How does an antibody grip a surface where oily rings sit among charges and exposed backbone? Burying the rings is favorable, but every polar group stripped of water needs a new partner. That is our problem with this target, a phage ABA sandwich domain-containing protein from Bacillales.

Here is the target: MDKIDVIARRILGWKQNSLHKWYNHEEGLFIENFNPYENMEHAMLIVSRLERFGFHYTKQSETEACFSNAYVKECSSGDTLALAITNAAYSLAEVNTISSEWL

And here is our starting antibody Fv: VH: QVQLVQSGAEVKKPGASVKVSCKASGYIFTTSIINWMRQAPGQGLEWMGWILPYKGKTTYADKFQGRVTFTLDTSISTAYMELSRLRSDDTAVYYCARMHILFRYLAYWGQGTLVTVSS VL: DVVMTQSPLSLPVTLGQPASISCRSSQSYVNSHGVDFYHWYLQKPGQSPQLLIYLASKRASGVPDRFSGSGSGTDFTLKISRVEAEDVGVYYCMQNYDSLLTFGQGTKLEIK

The predicted pose of the binder on its target:
Amino acid sequence: MDKIDVIARRILGWKQNSLHKWYNHEEGLFIENFNPYENMEHAMLIVSRLERFGFHYTKQSETEACFSNAYVKECSSGDTLALAITNAAYSLAEVNTISSEWL
Amino acid sequence: QVQLVQSGAEVKKPGASVKVSCKASGYIFTTSIINWMRQAPGQGLEWMGWILPYKGKTTYADKFQGRVTFTLDTSISTAYMELSRLRSDDTAVYYCARMHILFRYLAYWGQGTLVTVSS
Amino acid sequence: DVVMTQSPLSLPVTLGQPASISCRSSQSYVNSHGVDFYHWYLQKPGQSPQLLIYLASKRASGVPDRFSGSGSGTDFTLKISRVEAEDVGVYYCMQNYDSLLTFGQGTKLEIK
Repeated sequence: MDKIDVIARRILGWKQNSLHKWYNHEEGLFIENFNPYENMEHAMLIVSRLERFGFHYTKQSETEACFSNAYVKECSSGDTLALAITNAAYSLAEVNTISSEWL
Repeated sequence: QVQLVQSGAEVKKPGASVKVSCKASGYIFTTSIINWMRQAPGQGLEWMGWILPYKGKTTYADKFQGRVTFTLDTSISTAYMELSRLRSDDTAVYYCARMHILFRYLAYWGQGTLVTVSS
Repeated sequence: DVVMTQSPLSLPVTLGQPASISCRSSQSYVNSHGVDFYHWYLQKPGQSPQLLIYLASKRASGVPDRFSGSGSGTDFTLKISRVEAEDVGVYYCMQNYDSLLTFGQGTKLEIK
């Protein structure tokens, strides 16, 4: 499972249909070409989702971002802010802080 | 597959201490927040607190502040709950459980450890 | 201090009939985006608690669709549309909004 799949499933709660398109069942919308590493609007979907569930987003710089709550803090960097956000989200999901029960 | 396996039942006298272990498997111990609960015979669930294995951060419920200590041995993926100055009303089944960090529910529970405090 | 109050505390039900359990929180912690950190557990006789409903209304994996949760703010309800023998046990609501957890007193469901 690639990093984008992990973020879409474990953080955003999206599912793929038989044509491998992402579906956001909460909004009733398909998401075309989801790539938060390159698309800042897609990265901000991650930020909004995590903030909804009580994480605090911190822009440390144009190349560093953090997500924190009362329990954990995950920070990452990247050449762009979108990369940094997406790397921090992936780190949060990959360490199994977010259970696979969602899937 | 995540499992939490707790240590066996214990019988203690008033004034003693007890230390219950909770061994996690599935190689996710350092990312898991472990909550401790207890349940006296015929009574409801009571939250005691939690520990975050990363950096050992703890929170204790007010009722247990000063009597309970949570510790870890990350080398064997094990969390510990120690309750001191035991009283007869500390007789209960003690549970550990993993918390989902995003949704904050407890999906994985240990099997429970009966601690009996009697003179 | 948050108090979670369940009603009823004892619930005898005839097989095949509906059941309803209420949970009231003394405080609301719902943010402006509507996330409710309220969950329901079933503890069957001799077992550890198991998650039934999370975030007020979402069924956990493997939970039959006869179980449903609803509510917001301070008032939450668990419903069983048709009670089966395997549903016997004690039901708990729980809140976990500010990293301090509180359980309701429990509702013992029994078959008449």

The structures and outcomes we'll discuss are computed predictions, plausible but untested by experiment. Numbering runs sequentially along each chain. Antibody residues are labelled heavy or light, and all others belong to the target.

## Trial 1: Heavy 52 and 107

Carrying heavy L52T+A107L, the binder is predicted to bind far better than the start. In CDR-H2, heavy Leu52 rests against the target's Val72. Threonine instead meets Tyr71 and hydrogen-bonds to its backbone, while heavy Tyr54 settles against Val72 and Lys73. In CDR-H3, heavy Leu107 only grazes Glu101, which loses its hydrogen bond to heavy Tyr105. The new backbone bond plausibly helps, though we can't separate the two changes. Both go forward.

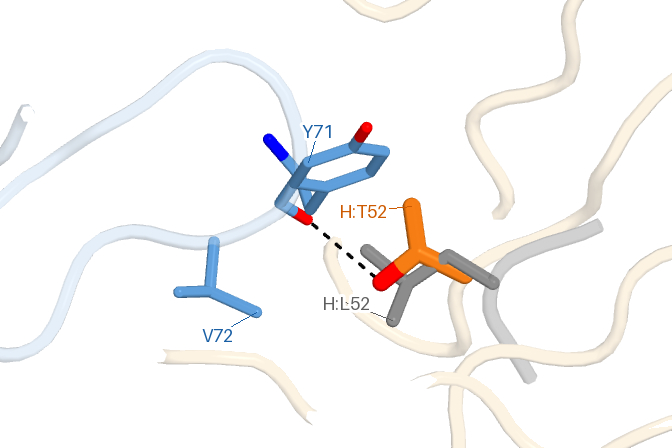
Heavy L52T, with the old side chain gray, the new one orange, and target Tyr71 and Val72 blue. Throughout, dashed lines are the polar contacts of just the one model drawn; the discussion ignores those that don't recur across predictions.

## Trial 2: Heavy 31 and light 96

Heavy T31R + light N96V seems to enhance predicted affinity. In CDR-H1, heavy Thr31 hydrogen-bonds to the backbone of Val95. Arginine gives up that bond but still touches Val95, and its long, positive side chain forms a salt bridge with Glu74. Light Val96 loses the asparagine's hydrogen bond to Tyr71. Perhaps the charge pairing outweighs those losses. We keep both changes.

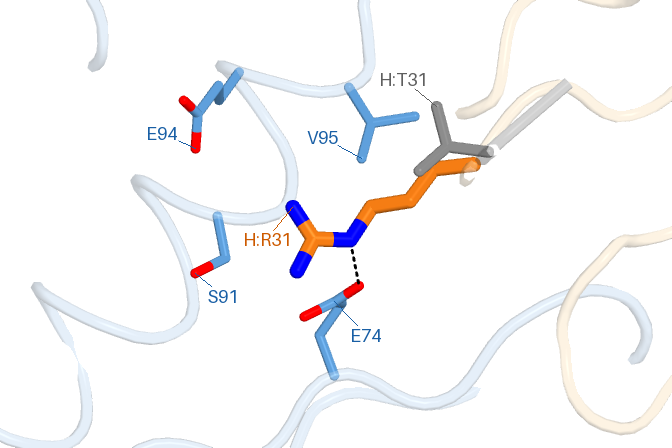
Heavy T31R with target Glu74, Ser91, Glu94 and Val95.

## Trial 3: Heavy 50 and 108

A quick look at heavy W50Y+Y108N: it seems to hurt predicted binding. Heavy 50 lies against Tyr71 with either ring, and heavy 108 has no lasting contact before or after. Tryptophan's broader face may cover Tyr71 better, but an indirect effect of heavy Y108N is also possible. The running best stands.

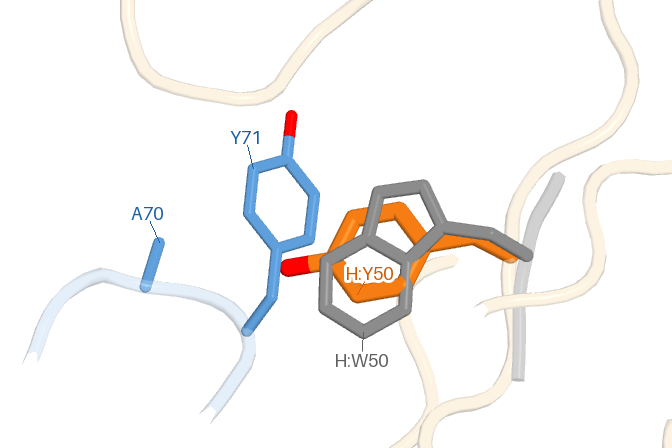
Heavy W50Y beside target Ala70 and Tyr71.

## Trial 4: Heavy 101

The model says heavy I101F strengthens the interface. In CDR-H3, the isoleucine touches Val72. With phenylalanine the antibody repositions, and the ring lies among Ile11, Phe55, Leu92 and Ala93. Light Ser99 also gains a backbone hydrogen bond to Tyr71. This single change earns the credit, probably because a large, flat ring fills that hydrophobic patch. It joins the running best.

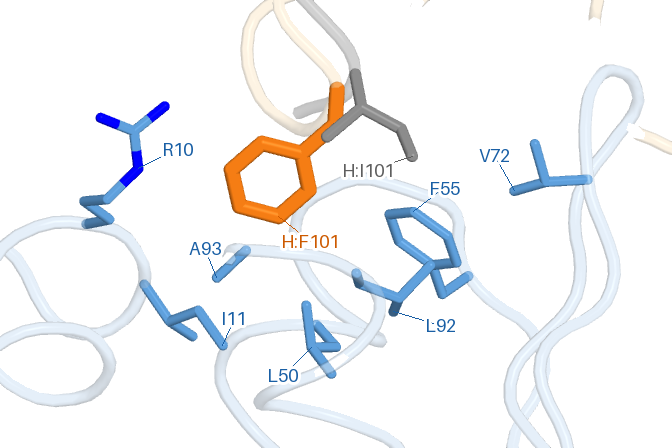
Heavy I101F with target Ile11, Phe55, Val72, Leu92 and Ala93.

## Trial 5: Heavy 99 and light 55

The predicted interaction of the heavy M99T + light L55Y variant loses a great deal of strength against the running best. Beforehand, heavy Met99 leans on Tyr71 and light Leu55 on Phe53. Afterward the antibody can't be placed reliably, so we have no new contacts to interpret. Disturbing the nonpolar partners of both rings may be too much. Neither change stays.

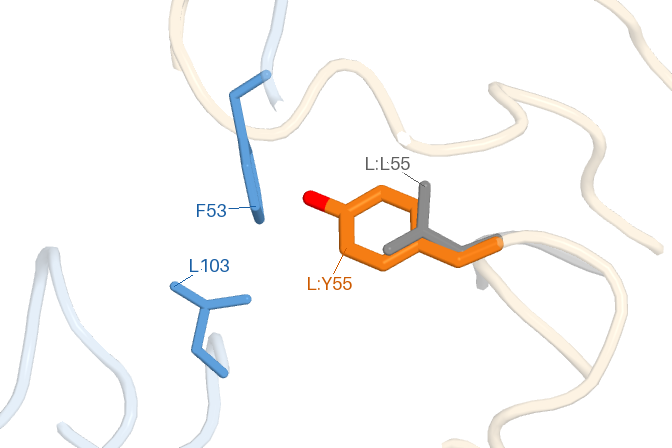
Light L55Y with target Phe53 and Leu103.

## Trial 6: Heavy 27 and light 99

Judged against the running best, the modelled hold of heavy Y27S + light S99M is looser. Heavy Tyr27 reaches Thr97, whereas serine makes no lasting contact. In CDR-L3, light Ser99 touches and hydrogen-bonds to Tyr71, whereas methionine lies against Ala70. The longer side chain may fit poorly beside this target loop, though either change could be responsible. We drop both.

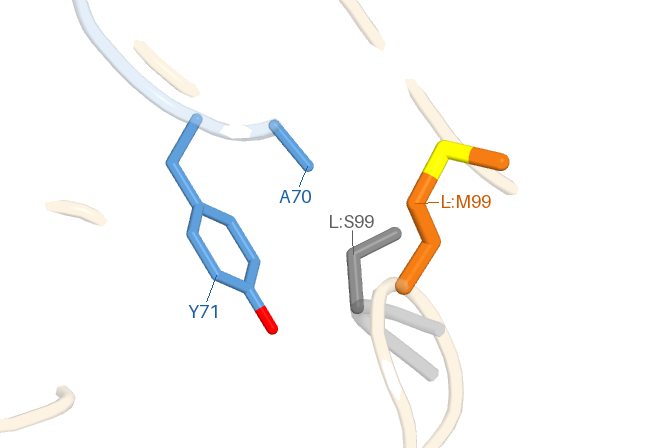
Light S99M near target Ala70 and Tyr71.

## Trial 7: Heavy 33

Carrying heavy I33V, the binder is essentially unchanged in predicted binding. Both branched side chains sit against Tyr71, so isoleucine's extra carbon appears dispensable. With nothing gained, we keep isoleucine.

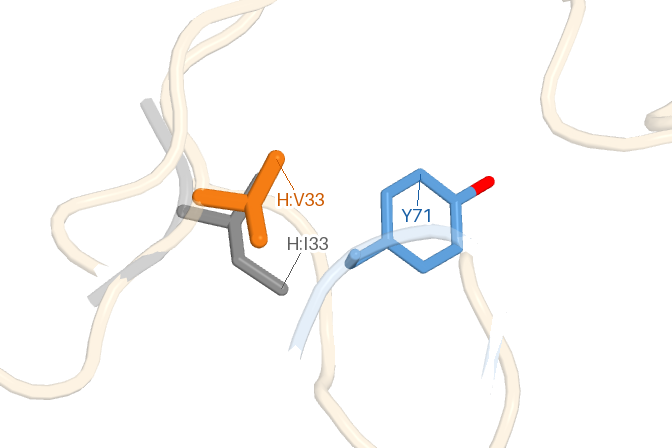
Heavy I33V beside target Tyr71.

## Trial 8: Heavy 101

Heavy F101V seems to diminish predicted affinity sharply. Valine leaves the patch formed by Ile11, Phe55, Leu92 and Ala93 and sits against Val72 and Asn96, making a backbone hydrogen bond to the latter. A salt bridge that heavy Arg31 makes with Glu94 in the running best also goes. Being hydrophobic is apparently insufficient here without the ring's size and shape. Phenylalanine stays.

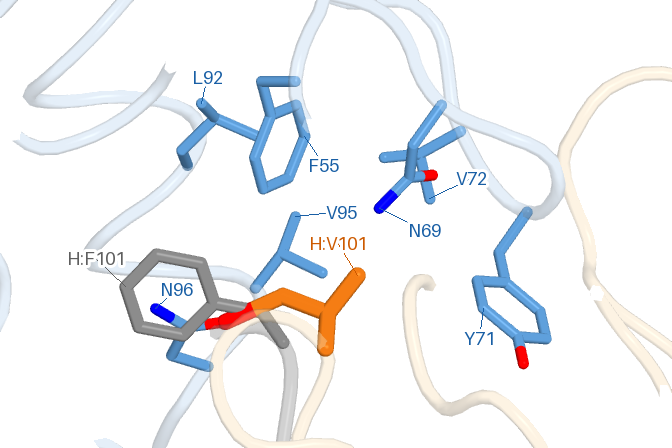
Heavy F101V with target Phe55, Val72, Leu92 and Asn96.

## Trial 9: Heavy 27

A quick pass on heavy Y27T: it seems neutral for predicted binding. Tyrosine's contact with Thr97 gives way to a faint brush with Val95 and Asn96, and light Ser99 loses its backbone bond to Tyr71. Neither that ring nor that bond looks essential. The running best is unchanged.

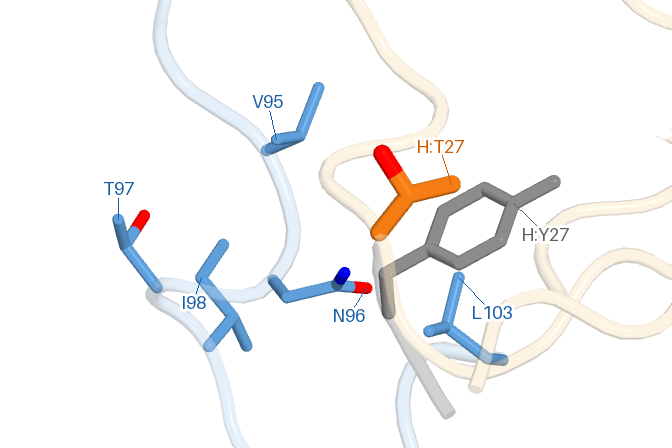
Heavy Y27T near target Val95, Asn96 and Thr97.

## Trial 10: Heavy 29 and 52

The model says heavy F29L+T52I weakens the interface. Heavy 29 has no stable contact either way. Heavy Ile52 still touches Tyr71, but has no hydroxyl to bond with its backbone. Nearby, heavy Tyr54 lets go of Lys73, and heavy Lys57 of the Ala70 backbone. New light-chain hydrogen bonds apparently don't compensate. This fits a useful role for threonine's hydroxyl, without isolating it. We take neither change.

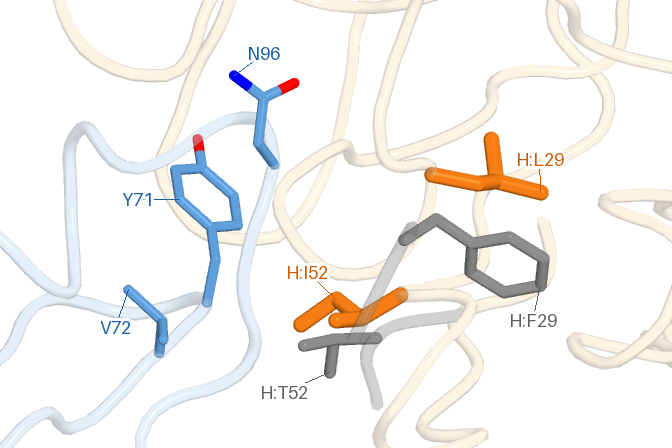
Heavy T52I+F29L with target Tyr71, Val72 and Asn96.

## Trial 11: Heavy 102 and 104

The computed interaction made by heavy L102T+R104F is far weaker than that of the running best. Heavy Leu102 nestles among Ile11, Phe53 and Phe55, and threonine trades Ile11 for the target's Trp102. Heavy Phe104 keeps arginine's contact with Tyr71, but its ring cannot hydrogen-bond to the Phe53 backbone. The antibody shifts, and heavy Thr52 loses Tyr71. A polar group in an oily patch and a missing hydrogen bond could both contribute. We discard the pair.

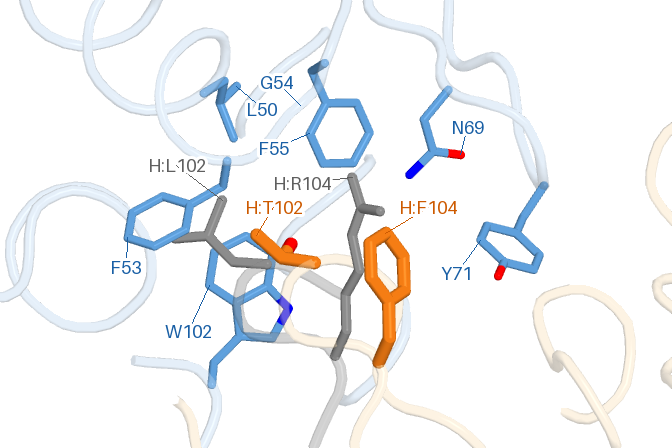
Heavy L102T+R104F with target Phe53, Phe55, Tyr71 and Trp102.

## Trial 12: Heavy 28 and light 96

Against the running best, the predicted hold of heavy I28V + light V96I is neither firmer nor looser. Heavy 28 still rests on the target's Asn96 and Thr97, and light 96 still only skims Tyr71. Each change adds or removes just one carbon, which may explain the tolerance. Neither goes forward.

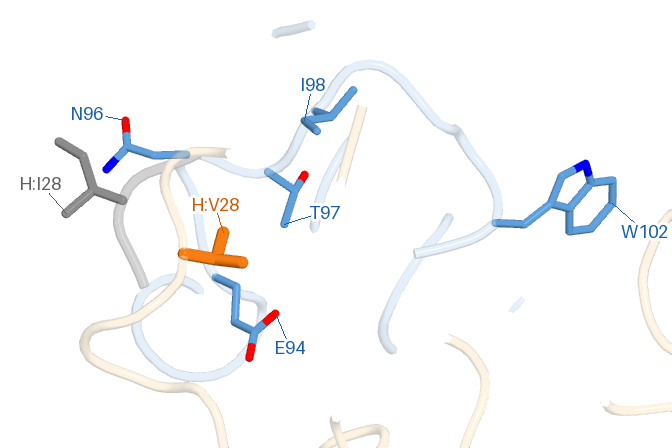
Heavy I28V near target Asn96, Thr97 and Ile98.

## Trial 13: Heavy 28

With heavy I28T, the binder is expected to bind about as well as the running best. Isoleucine's packing against Asn96 and Thr97 becomes a hydrogen bond to Asn96. That looks like an even trade on this polar loop, and isoleucine remains.

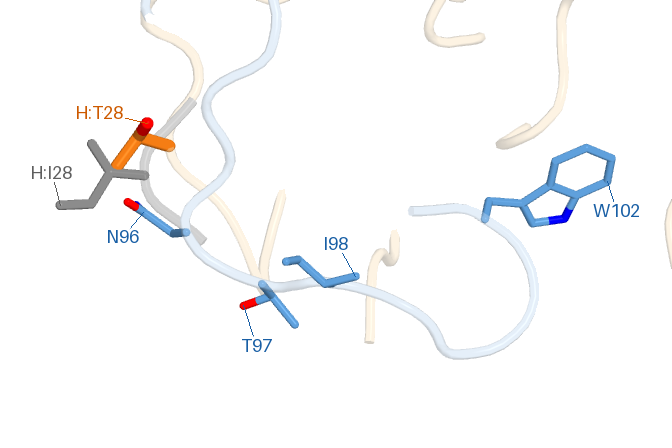
Heavy I28T beside target Asn96 and Thr97.

## Trial 14: Light 33

Light H33N seems to leave predicted affinity intact. In CDR-L1, histidine lies against Arg52, which the smaller asparagine hardly reaches. Light Asn31 also loses its bond to the Arg52 backbone, suggesting that these contacts contribute little. We stay with histidine.

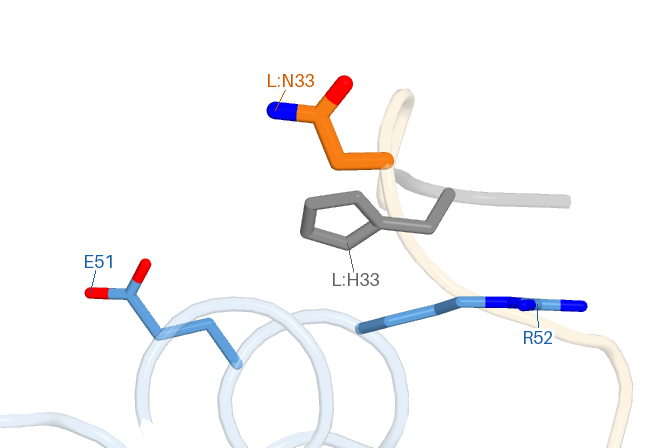
Light H33N with target Glu51 and Arg52.

## Trial 15: Heavy 28 and 102

In brief, heavy I28T+L102M seems neutral for predicted binding. Heavy Met102 keeps leucine's partners, Ile11, Phe53 and Phe55, and adds Arg49 and Leu50. But the antibody moves, heavy Thr28 loses touch with the target, and heavy Arg31 parts from Glu94. Methionine plausibly preserves the hydrophobic fit, with gains and losses cancelling. The running best holds.

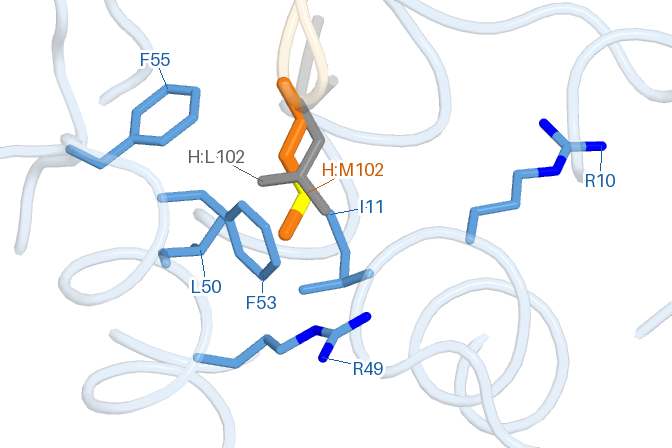
Heavy L102M among target Ile11, Arg49, Leu50, Phe53 and Phe55.

## Trial 16: Heavy 29

According to the model, heavy F29M leaves the interface intact. Neither side chain steadily engages the target, and methionine may simply replace phenylalanine in supporting CDR-H1. We don't adopt it.

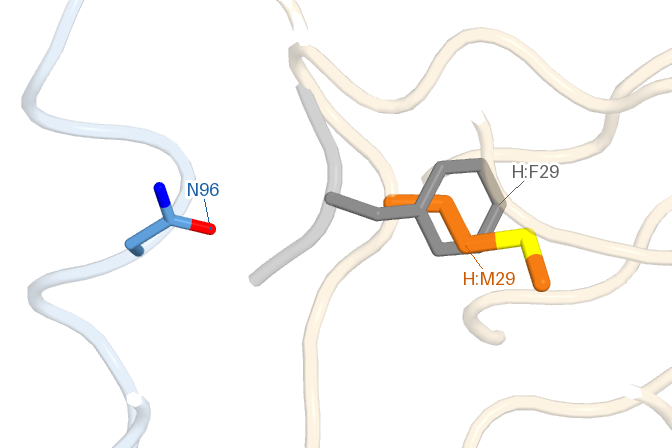
Heavy F29M with target Asn96.

## Trial 17: Heavy 31 and 101

The modelled interaction of heavy R31N+F101Q loses much of the running best's strength. Heavy Arg31 pairs with Glu74 and Glu94 and bonds to the Ser91 backbone, while neutral asparagine merely touches Val95. Heavy Gln101 leaves the hydrophobic patch to hydrogen-bond with Asn96. Lost charge pairing and lost nonpolar burial probably both matter, in unknown shares. Neither change is kept.

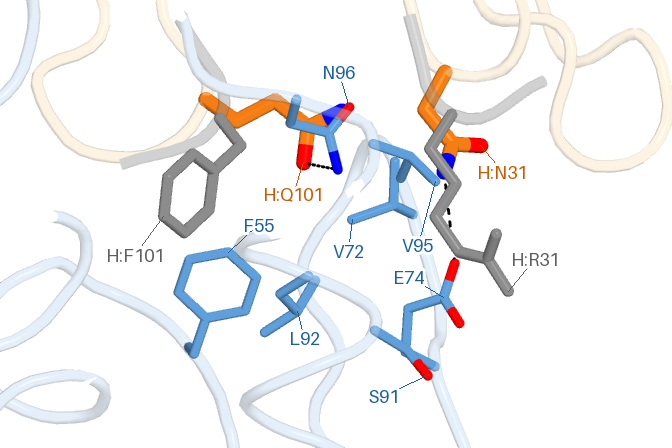
Heavy R31N+F101Q with target Phe55, Glu74, Ser91, Leu92, Val95 and Asn96.

## What this target asks of a binder

The best design overall comes from trial 4 and is predicted to bind far better than the start. It carries heavy T31R+L52T+I101F+A107L and light N96V.

Its sequence is: VH: QVQLVQSGAEVKKPGASVKVSCKASGYIFTRSIINWMRQAPGQGLEWMGWITPYKGKTTYADKFQGRVTFTLDTSISTAYMELSRLRSDDTAVYYCARMHFLFRYLLYWGQGTLVTVSS VL: DVVMTQSPLSLPVTLGQPASISCRSSQSYVNSHGVDFYHWYLQKPGQSPQLLIYLASKRASGVPDRFSGSGSGTDFTLKISRVEAEDVGVYYCMQVYDSLLTFGQGTKLEIK

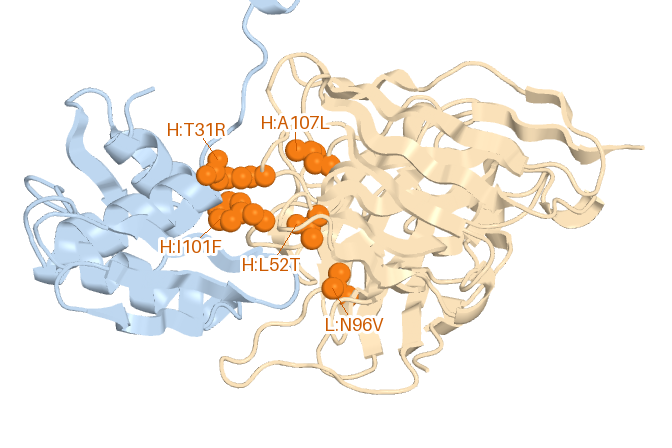
The whole final complex, with the target pale blue, the binder pale orange, and side chains that differ from the start as orange spheres.

So what do the predictions favor? The clearest answer is an aromatic ring at heavy 101, set against Ile11, Phe55, Leu92 and Ala93. Next door, heavy 102 suits leucine or methionine. Phe53 is covered by heavy Phe103 and light Val35, Phe37 and Leu55, and Tyr71 by heavy Trp50, heavy Met99 and a branched nonpolar residue at heavy 33.

Around that core, the favored designs match polar groups: arginine at heavy 31 for the two glutamates, threonine at heavy 52 for the Tyr71 backbone, and arginine at heavy 104 for the Phe53 backbone. These preferences come from paired changes, so hold them more loosely. Heavy 27, 28 and 29 and light 33 and 96 each tolerate some variation.

The predictions argue against a smaller aliphatic residue at heavy 101. With less certainty, they also disfavor polar side chains at heavy 101 or 102, extra bulk at light 99, and disturbing the nonpolar cover over Phe53 and Tyr71.